The target is phosphoglycerate mutase from the PVC group.

Target sequence: MKTVHLIMVRHGETVWNTEKRHQGHLDSPLTKTGQAQGQALAERLAGFNLQAIYSSDLMRALDTARLIDPHRQLPIQSDTRLRERHFGIFQGLTLEEVRLRYPFEYERHQSHDPDYVIPGGESLRQFYRRTTEAFAELVGRQEEGTILAVTHGGVLVNQFKHVLDIPLEAHRRFSMLNTSVNIFSFSNGRWMLETWGDSQHLVDMEALDEL

Starting binder: SIDNPKVKETLEVEGVPLSDDVLEAYFEVREKALELLKEIRGFNGEVILNNRRVRTDEGNIYNVAVKVHRTEDGDFDVLFIVRLLRTKEEIENS

Backbone model:
Amino acid sequence: MKTVHLIMVRHGETVWNTEKRHQGHLDSPLTKTGQAQGQALAERLAGFNLQAIYSSDLMRALDTARLIDPHRQLPIQSDTRLRERHFGIFQGLTLEEVRLRYPFEYERHQSHDPDYVIPGGESLRQFYRRTTEAFAELVGRQEEGTILAVTHGGVLVNQFKHVLDIPLEAHRRFSMLNTSVNIFSFSNGRWMLETWGDSQHLVDMEALDEL
Amino acid sequence: SIDNPKVKETLEVEGVPLSDDVLEAYFEVREKALELLKEIRGFNGEVILNNRRVRTDEGNIYNVAVKVHRTEDGDFDVLFIVRLLRTKEEIENS
């Protein structure tokens, strides 16, 4: 019986995280806190025997991945399928700015209609399909062992909902700390959630409110 | 049952006394966990969901965690764990 473990992590804190701006396919740099988070994560992950390291190709994810593997023991394999949801016209804006500038699109977005396509972006369903299909393919490359994926909050939510069979339109009722560790397993075509929200490496940081 | 699951709750406490801040965090974690369980349609086994760290007025850090087990009957056994992580003294000396 062969089991593949998937460790998924959200990139470190970025400037736009602190400003509460939609990033999507745009980038902002890691903050000093975000860099420290990545360094702490590297120590947390040092005990795992990784078979492969994947990352979203967006710089915030790649920068975090580079902090995790400072000795270049495995190549970081970037993959555009692991990108955050494309937020189209919302990108760069806070939720309040979206509400004021795009009231109709705001209302559609807040309805959690999984098929609503943000102009210039993608729907929740399009986003969900590409990310969950990507991880099924990535775990399928391995017979067994552990792989790491450095990615984004929305991507983690998609996988969480997929594995727990939660409806796509359900509201997210949990917070997600940058660099928290989330572990899934895949065996015989079936996913299991092993660990969600492990933040032991963040105890001495500004990560005290995870909900 | 799967269609109408019962939820059996247990609370473990590893740190005394519990401050108002820790209790408030526990109740918030509990409410959100119970709401989330209503949305879970497929799940077997055990998982740790939602952690919340709380810094108390006394300067201690506690963790509030939730372990969820879905029984063969489709019901949920939910364990809330409140654990002292760091004392004020340990934080000031680190």
């Amino acid at each position: 019986m062969k089991t593949v473990h998937l460790i998924m992590v959200r990139h470190g804190e970025t400037v736009w995280n602190t400003e509460k701006r939609h990033q999507g396919h745009l980038d902002s740099p890691l903050t000093k806190t975000g860099q420290a988070q990545g360094q702490a994560l590297a120590e947390r992950l040092a005990g795992f025997n990784l078979q492969a390291i994947y990352s979203s190709d967006l710089m915030r994810a790649l920068d975090t991945a580079r902090l995790i593997d400072p000795h270049r023991q495995l190549p970081i394999q970037s993959d555009t399928r692991l990108r955050e949801r494309h937020f189209g016209i919302f990108q760069g804006l806070t939720l309040e700015e979206v509400r004021l500038r795009y009231p109709f699109e705001y209302e559609r977005h807040q309805s959690h209609d999984p098929d609503y396509v943000i102009p210039g972006g993608e729907s929740l369903r399009q986003f969900y399909r590409r990310t969950t299909e990507a991880f099924a393919e990535l775990v399928g490359r391995q017979e067994e062992g552990t792989i790491l994926a450095v990615t984004h909050g929305g991507v983690l939510v998609n996988q969480f909902k997929h594995v727990l069979d939660i409806p796509l339109e359900a509201h997210r009722r949990f917070s997600m700390l940058n660099t928290s560790v989330n572990i899934f397993s895949f065996s015989n075509g079936r996913w299991m959630l092993e660990t969600w929200g492990d933040s032991q490496h963040l105890v001495d940081m500004e990560a005290l409110d995870e909900l | 049952s799967i269609d109408n699951p019962k939820v059996k709750e247990t609370l473990e406490v590893e740190g005394v006394p519990l401050s108002d801040d820790v209790l408030e965090a526990y109740f918030e974690v509990r409410e959100k966990a119970l709401e989330l369980l209503k949305e879970i349609r497929g799940f077997n086994g055990e998982v740790i969901l939602n952690n919340r760290r709380v810094r108390t007025d006394e300067g201690n850090i506690y963790n509030v965690a939730v372990k969820v087990h879905r029984t063969e009957d489709g019901d949920f056994d939910v364990l809330f764990i409140v654990r002292l992580l760091r004392t004020k003294e340990e934080i000031e000396n680190s």

All structures and binding effects described here are computed predictions, not measurements.

The binder's loop residue Phe43 rests against target Leu164, while its Arg55, on strand 2, has no steady partner. Is predicted binding worse after Phe43→Arg + Arg55→Gln than at the start? Yes, far worse. The variant cannot be placed reliably on the target. A charge beside greasy Leu164 may be costly, though the edits are not tested separately.

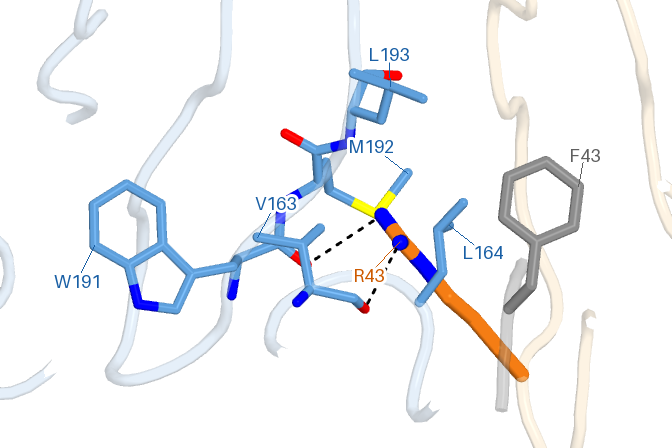
Phe43→Arg near target Leu164 and Met192, with the old side chain gray, the new one orange and target residues blue. These views use one predicted model apiece and draw its polar contacts as dashes; the text follows the consensus of the predictions, so the two can differ.

On binder strand 2, Val47 lies against target Leu193, and Asn50 grazes target Phe174 and Trp196. Does Val47→Thr + Asn50→Leu help or harm predicted binding? It helps greatly, and both edits are kept. Thr47 only brushes Leu193, but Leu50 nestles against target Phe160 and Trp196. Leucine plausibly suits these aromatic rings better than a polar amide does, although the credit belongs to the pair.

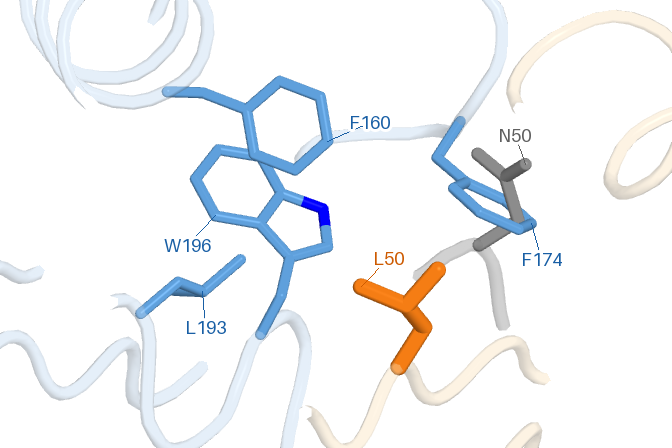
Asn50→Leu among target Phe160, Phe174 and Trp196.

Binder loop residue Arg41 makes backbone hydrogen bonds with target Leu164 and Asp165, and Glu46, on strand 2, forms a salt bridge with target Arg190. How should Arg41→Lys + Glu46→Arg rank against the best design so far? Far below it in predicted binding. Lys41 loses the Leu164 bond, and Arg46 brings a positive charge close to Arg190, where repulsion probably contributes.

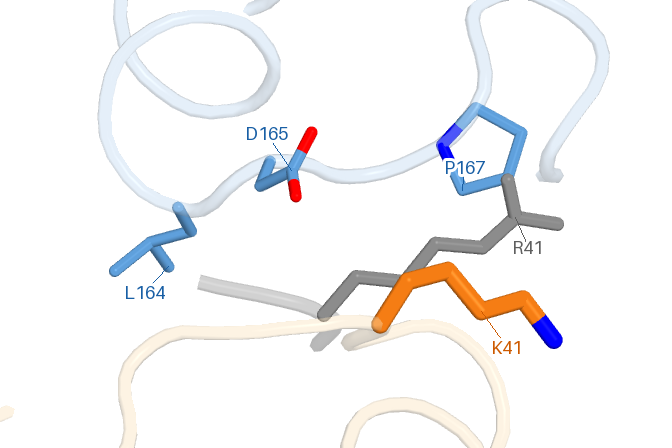
Arg41→Lys beside target Leu164, Asp165 and Pro167.

Binder Phe43 touches target Leu164, and binder Glu46 meets target Arg190 and Met192. Is Phe43→Leu + Glu46→Leu expected to bind worse than the best design so far? Yes, much worse, and no dependable complex emerges. Greasy side chains alone apparently cannot replace the ring and the acid together.

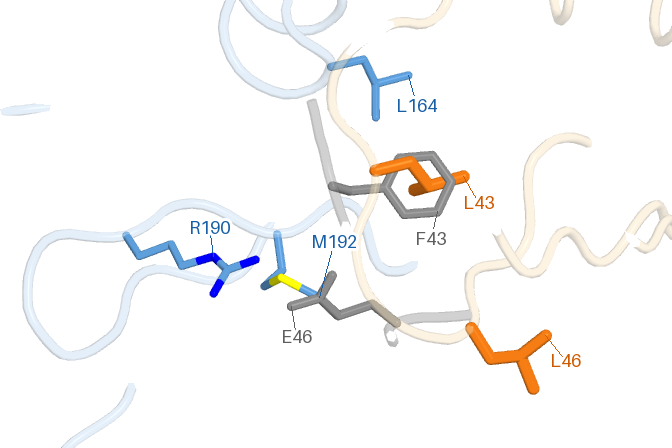
Phe43→Leu + Glu46→Leu near target Leu164, Arg190 and Met192.

Binder Arg41 bonds to the target backbone at Leu164 and Asp165, while binder Leu50 sits against target Phe160 and Trp196. Does Arg41→Ile + Leu50→Phe help or harm? It harms predicted binding severely, leaving the binder's placement uncertain. A branched residue might strain the loop, or a ring might crowd the aromatic patch.

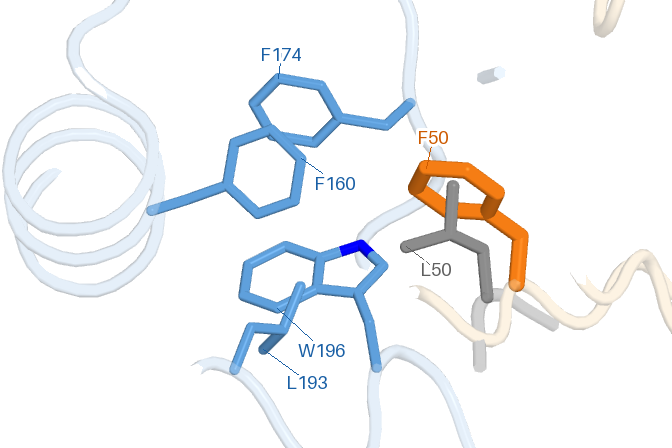
Leu50→Phe among target Phe160, Phe174 and Trp196.

Asn51, on binder strand 2, hydrogen-bonds to the backbone of target Trp196 and touches Gly197 and Asp198 beside it. Where does Asn51→Asp rank in predicted binding? Far below the best design so far, with no trustworthy bound arrangement. Aspartate has nearly the same shape, so the likely problems are its missing side-chain hydrogen-bond donor and its negative charge near Asp198.

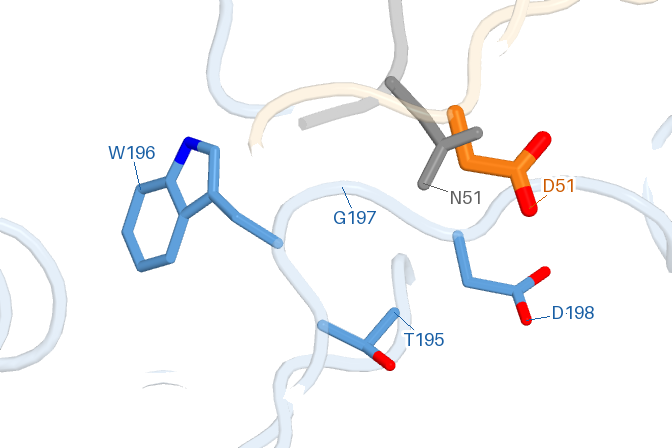
Asn51→Asp beside target Trp196, Gly197 and Asp198.

Arg53, on binder strand 2, touches target Leu177 and hydrogen-bonds to the target backbone at Leu202, Val203 and Met205. Is modelled binding worse after Arg53→Asn? Yes, by a wide margin. The binder shifts, and Asn53 bonds to the backbone of target Gln200 instead. It seems too short to reach arginine's partners.

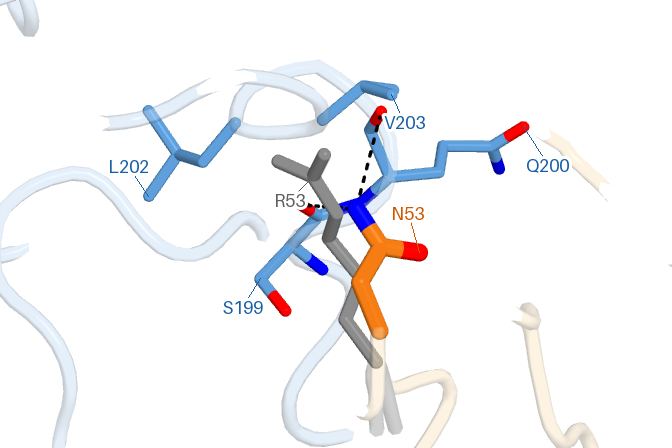
Arg53→Asn near target Gln200, Leu202 and Val203.

Lys32, on binder helix 1, grazes target Arg173, and Arg52, on strand 2, skims target Arg173, Phe174 and Ser175. Does Lys32→Ala + Arg52→Gln help or harm predicted binding? It helps, and both edits carry forward. Ala32 settles against Arg173, while Gln52 touches target Phe174 and Leu211 and hydrogen-bonds to Ser175. Removing two positive charges near Arg173 may allow a closer fit.

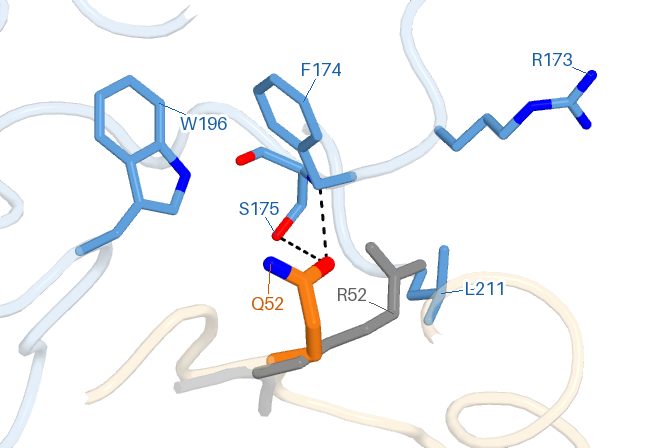
Arg52→Gln beside target Arg173, Phe174, Ser175 and Leu211.

Binder Arg53 now bonds to the target backbone at Leu202, Met205 and Leu211 and pairs with target Glu210. How should Arg53→His rank against the best design so far? Far below it in computed binding. His53 lies against target Ser199 and Gln200, and binder Gln52 loses its bonds to target Ser175. A short, mostly neutral ring probably cannot sustain arginine's network.

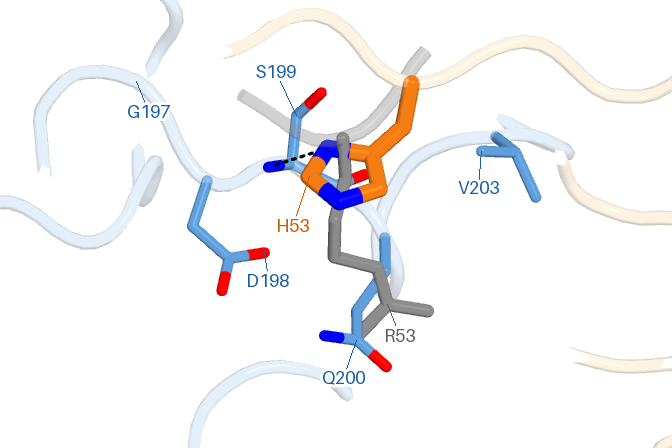
Arg53→His near target Ser199, Gln200 and Val203.

Val29, on binder helix 1, touches target Leu211, and Leu85, on strand 4, touches target Val203. Is predicted binding worse after Val29→Glu + Leu85→Ile? Yes, it is worse. Ile85 still meets Val203, but Glu29 has no lasting partner. Losing a nonpolar contact may explain the decline, though either edit could contribute.

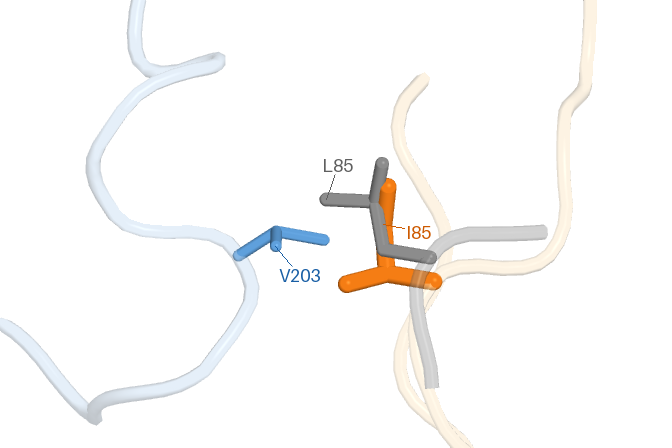
Leu85→Ile beside target Val203.

Binder Arg53 holds the target loop around Leu202 and Glu210, while Arg86, on strand 4, touches target Val203 and bonds to the backbone of Asp204. Does Arg53→Gln + Arg86→Leu help or harm? It harms predicted binding. Both new residues touch Val203, and Gln53 bonds to target Ser199. That apparently fails to repay the lost salt bridge and hydrogen bonds.

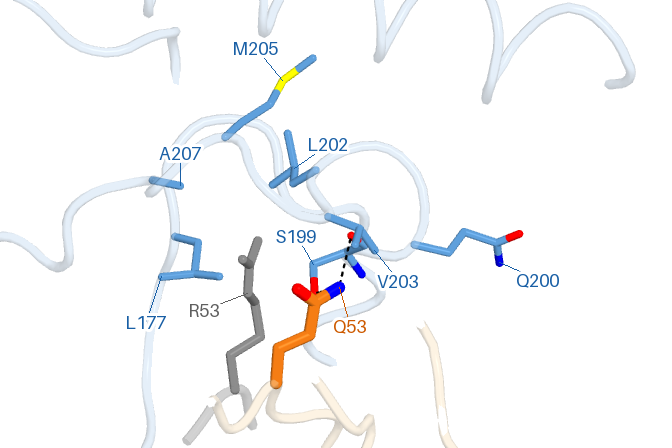
Arg53→Gln near target Ser199, Leu202 and Val203.

On binder strand 2, Glu46 now only brushes target Leu193, and Leu49 leans on target Phe160. Where does Glu46→Met + Leu49→Lys rank in predicted binding? Level with the best design so far, so it is not kept. Met46 grazes target Leu164 and Met192, and Lys49 pairs its backbone with target Glu194 and Trp196. Such pairing needs no particular side chain, which may explain the tolerance.

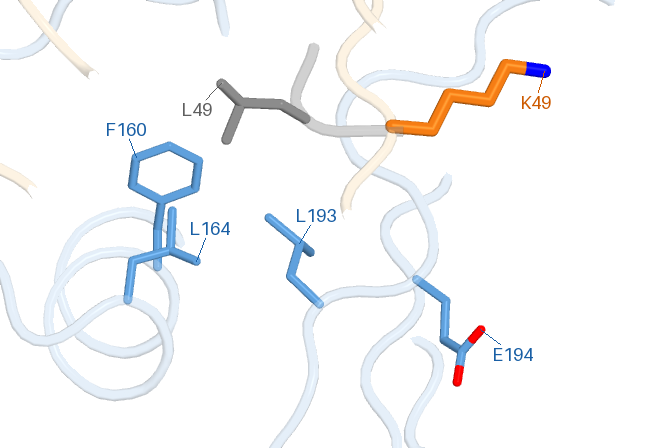
Leu49→Lys near target Phe160, Leu193 and Glu194.

Binder Arg53 still touches target Leu177 and links to target Glu210 and the nearby backbone. Is Arg53→Trp expected to bind worse than the best design so far? Yes, far worse. Trp53 covers target Ser199, Gln200 and Val203 but makes none of those polar links, suggesting that bulk is no substitute for them.

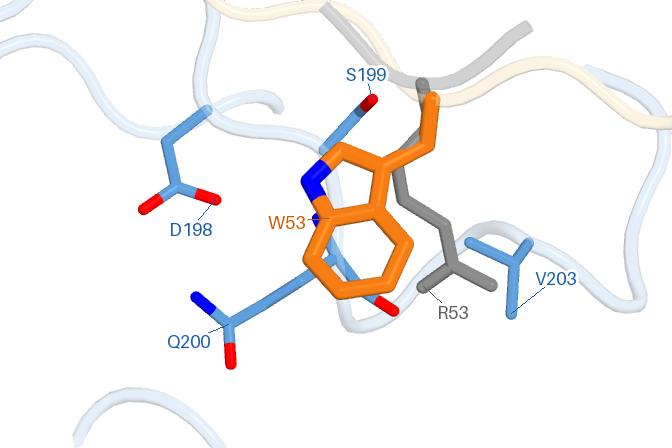
Arg53→Trp beside target Ser199, Gln200 and Val203.

Binder Ala32 touches target Arg173, and binder Gln52 meets target Phe174, Ser175 and Leu211. Does Ala32→Asp + Gln52→Leu help or harm modelled binding? It harms it. Asp32 hardly reaches Arg173 despite their opposite charges, and Leu52 keeps only the Phe174 contact. Leucine's lack of a hydrogen-bonding side chain may be part of the cost.

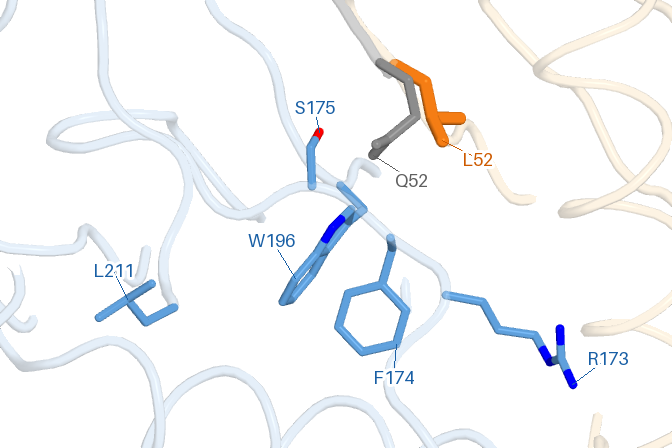
Gln52→Leu near target Phe174, Ser175 and Leu211.

Binder Leu50 now rests on target Phe174, and binder Arg55 forms a salt bridge with target Glu210. How should Leu50→Gln + Arg55→Gln rank? Below the best design so far in predicted binding. Gln50 still touches Phe174, but the salt bridge disappears, and binder Gln52 lets go of target Phe174 and Ser175. A polar amide in the aromatic patch may unsettle its neighbour, though neither edit is isolated.

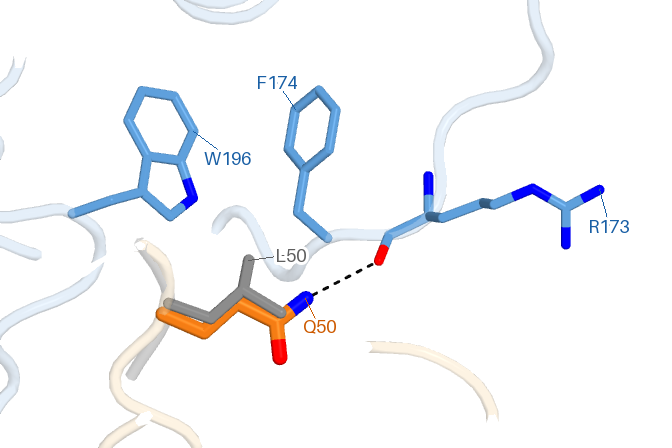
Leu50→Gln beside target Arg173, Phe174 and Trp196.

Binder Gln52 hydrogen-bonds to target Ser175 and touches target Phe174 and Leu211. Is predicted binding worse after Gln52→Tyr? No, it is better, and the edit is kept. Tyr52 retains both nonpolar partners and bonds to the backbone of target Arg173 instead of Ser175. Tyrosine probably suits this spot by offering a broad ring as well as a hydrogen-bonding group.

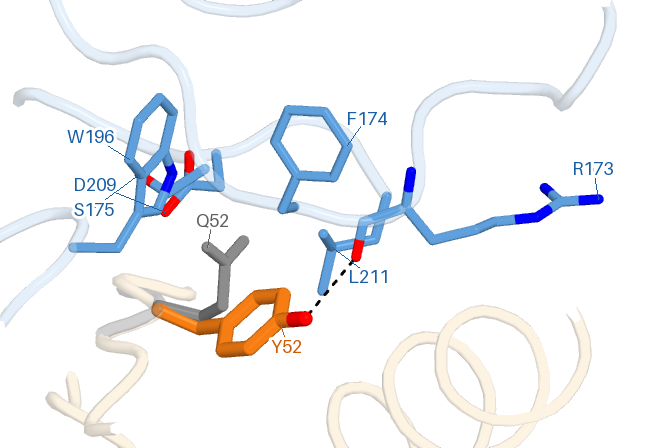
Gln52→Tyr among target Arg173, Phe174 and Leu211.

Binder Phe43 lies against target Leu164, and binder Glu46 again meets target Arg190 and Met192. Does Phe43→Tyr + Glu46→Met help or harm predicted binding? Neither, really, and the edits are dropped. Tyr43 keeps Leu164, adds Met192 and bonds to the backbone of target Leu193. Met46 keeps Met192 but gives up the salt bridge, so gains and losses may cancel.

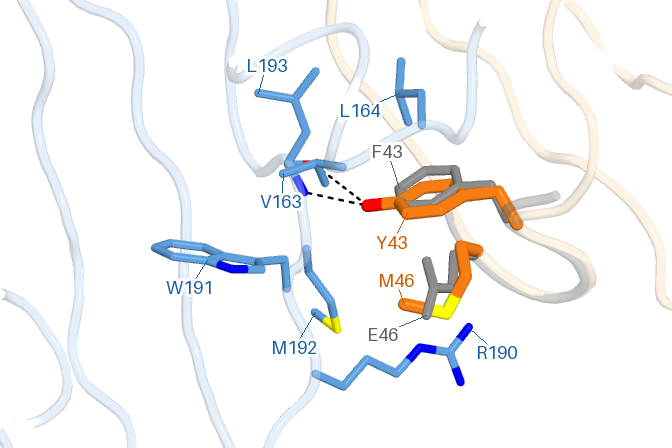
Phe43→Tyr + Glu46→Met near target Leu164, Arg190, Met192 and Leu193.

Binder Arg55 now forms a salt bridge with target Glu206 and leans on target Leu208. Where does Arg55→Glu rank in computed binding? About level with the best design so far, which stays unchanged. Glu55 loses the bridge but still touches Leu208, suggesting that charge matters little here.

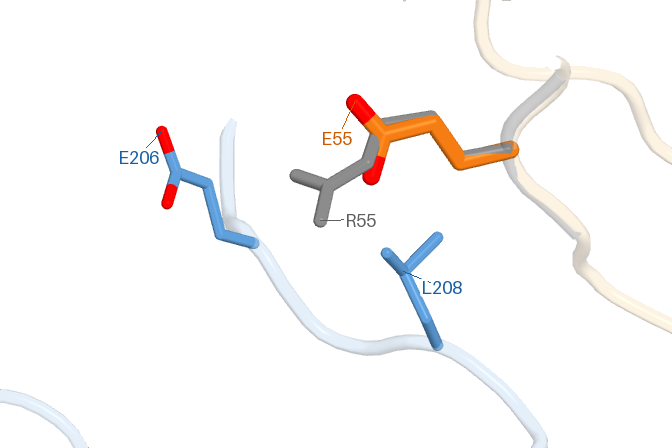
Arg55→Glu beside target Glu206 and Leu208.

The best design overall carries Lys32→Ala + Val47→Thr + Asn50→Leu + Arg52→Tyr, the last reached by way of glutamine. Its interface is modelled with confidence, and it is predicted to bind far better than the starting binder.

Final binder: SIDNPKVKETLEVEGVPLSDDVLEAYFEVREAALELLKEIRGFNGETILLNYRVRTDEGNIYNVAVKVHRTEDGDFDVLFIVRLLRTKEEIENS

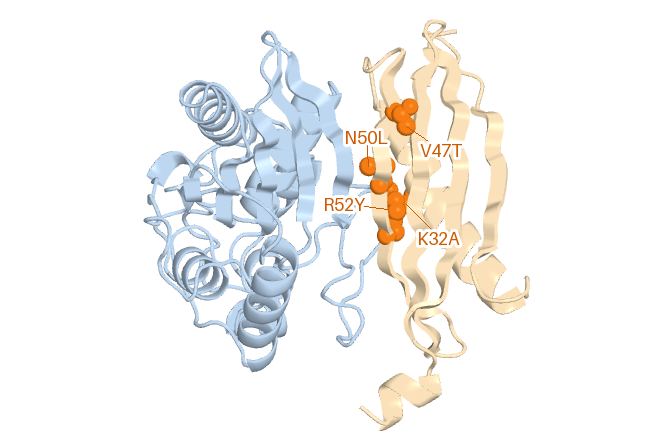
The final complex, with the target pale blue, the binder pale orange and side chains that differ from the start as orange spheres.

The predictions favor a binder whose strand 2 pairs with the target backbone at Glu194 and Trp196, with binder positions 50 to 53 at the heart of the interface. Position 50 appears to suit leucine, against target Phe160 and Trp196. Position 51 favors neutral asparagine over aspartate. Position 52 does best with tyrosine, which combines a hydrogen bond with contact to target Phe174 and Leu211. Position 53 favors arginine, whose reach and hydrogen-bond donors suit the target loop from Leu202 onward; every variant replacing it falls behind.

Around this core, the favored designs keep an aromatic ring at binder position 43 beside target Leu164, the backbone bond from binder Arg41 to target Asp165, and binder Arg86 against target Val203 and Asp204. A small residue at binder position 32 also seems to fit, although all these preferences rest on paired edits. The salt bridges from binder positions 46 and 55 look replaceable. The predictions argue against putting like charges near target Arg173, Arg190 or Asp198, and against trading the polar links of binder Arg53 for a shorter or merely bulkier side chain.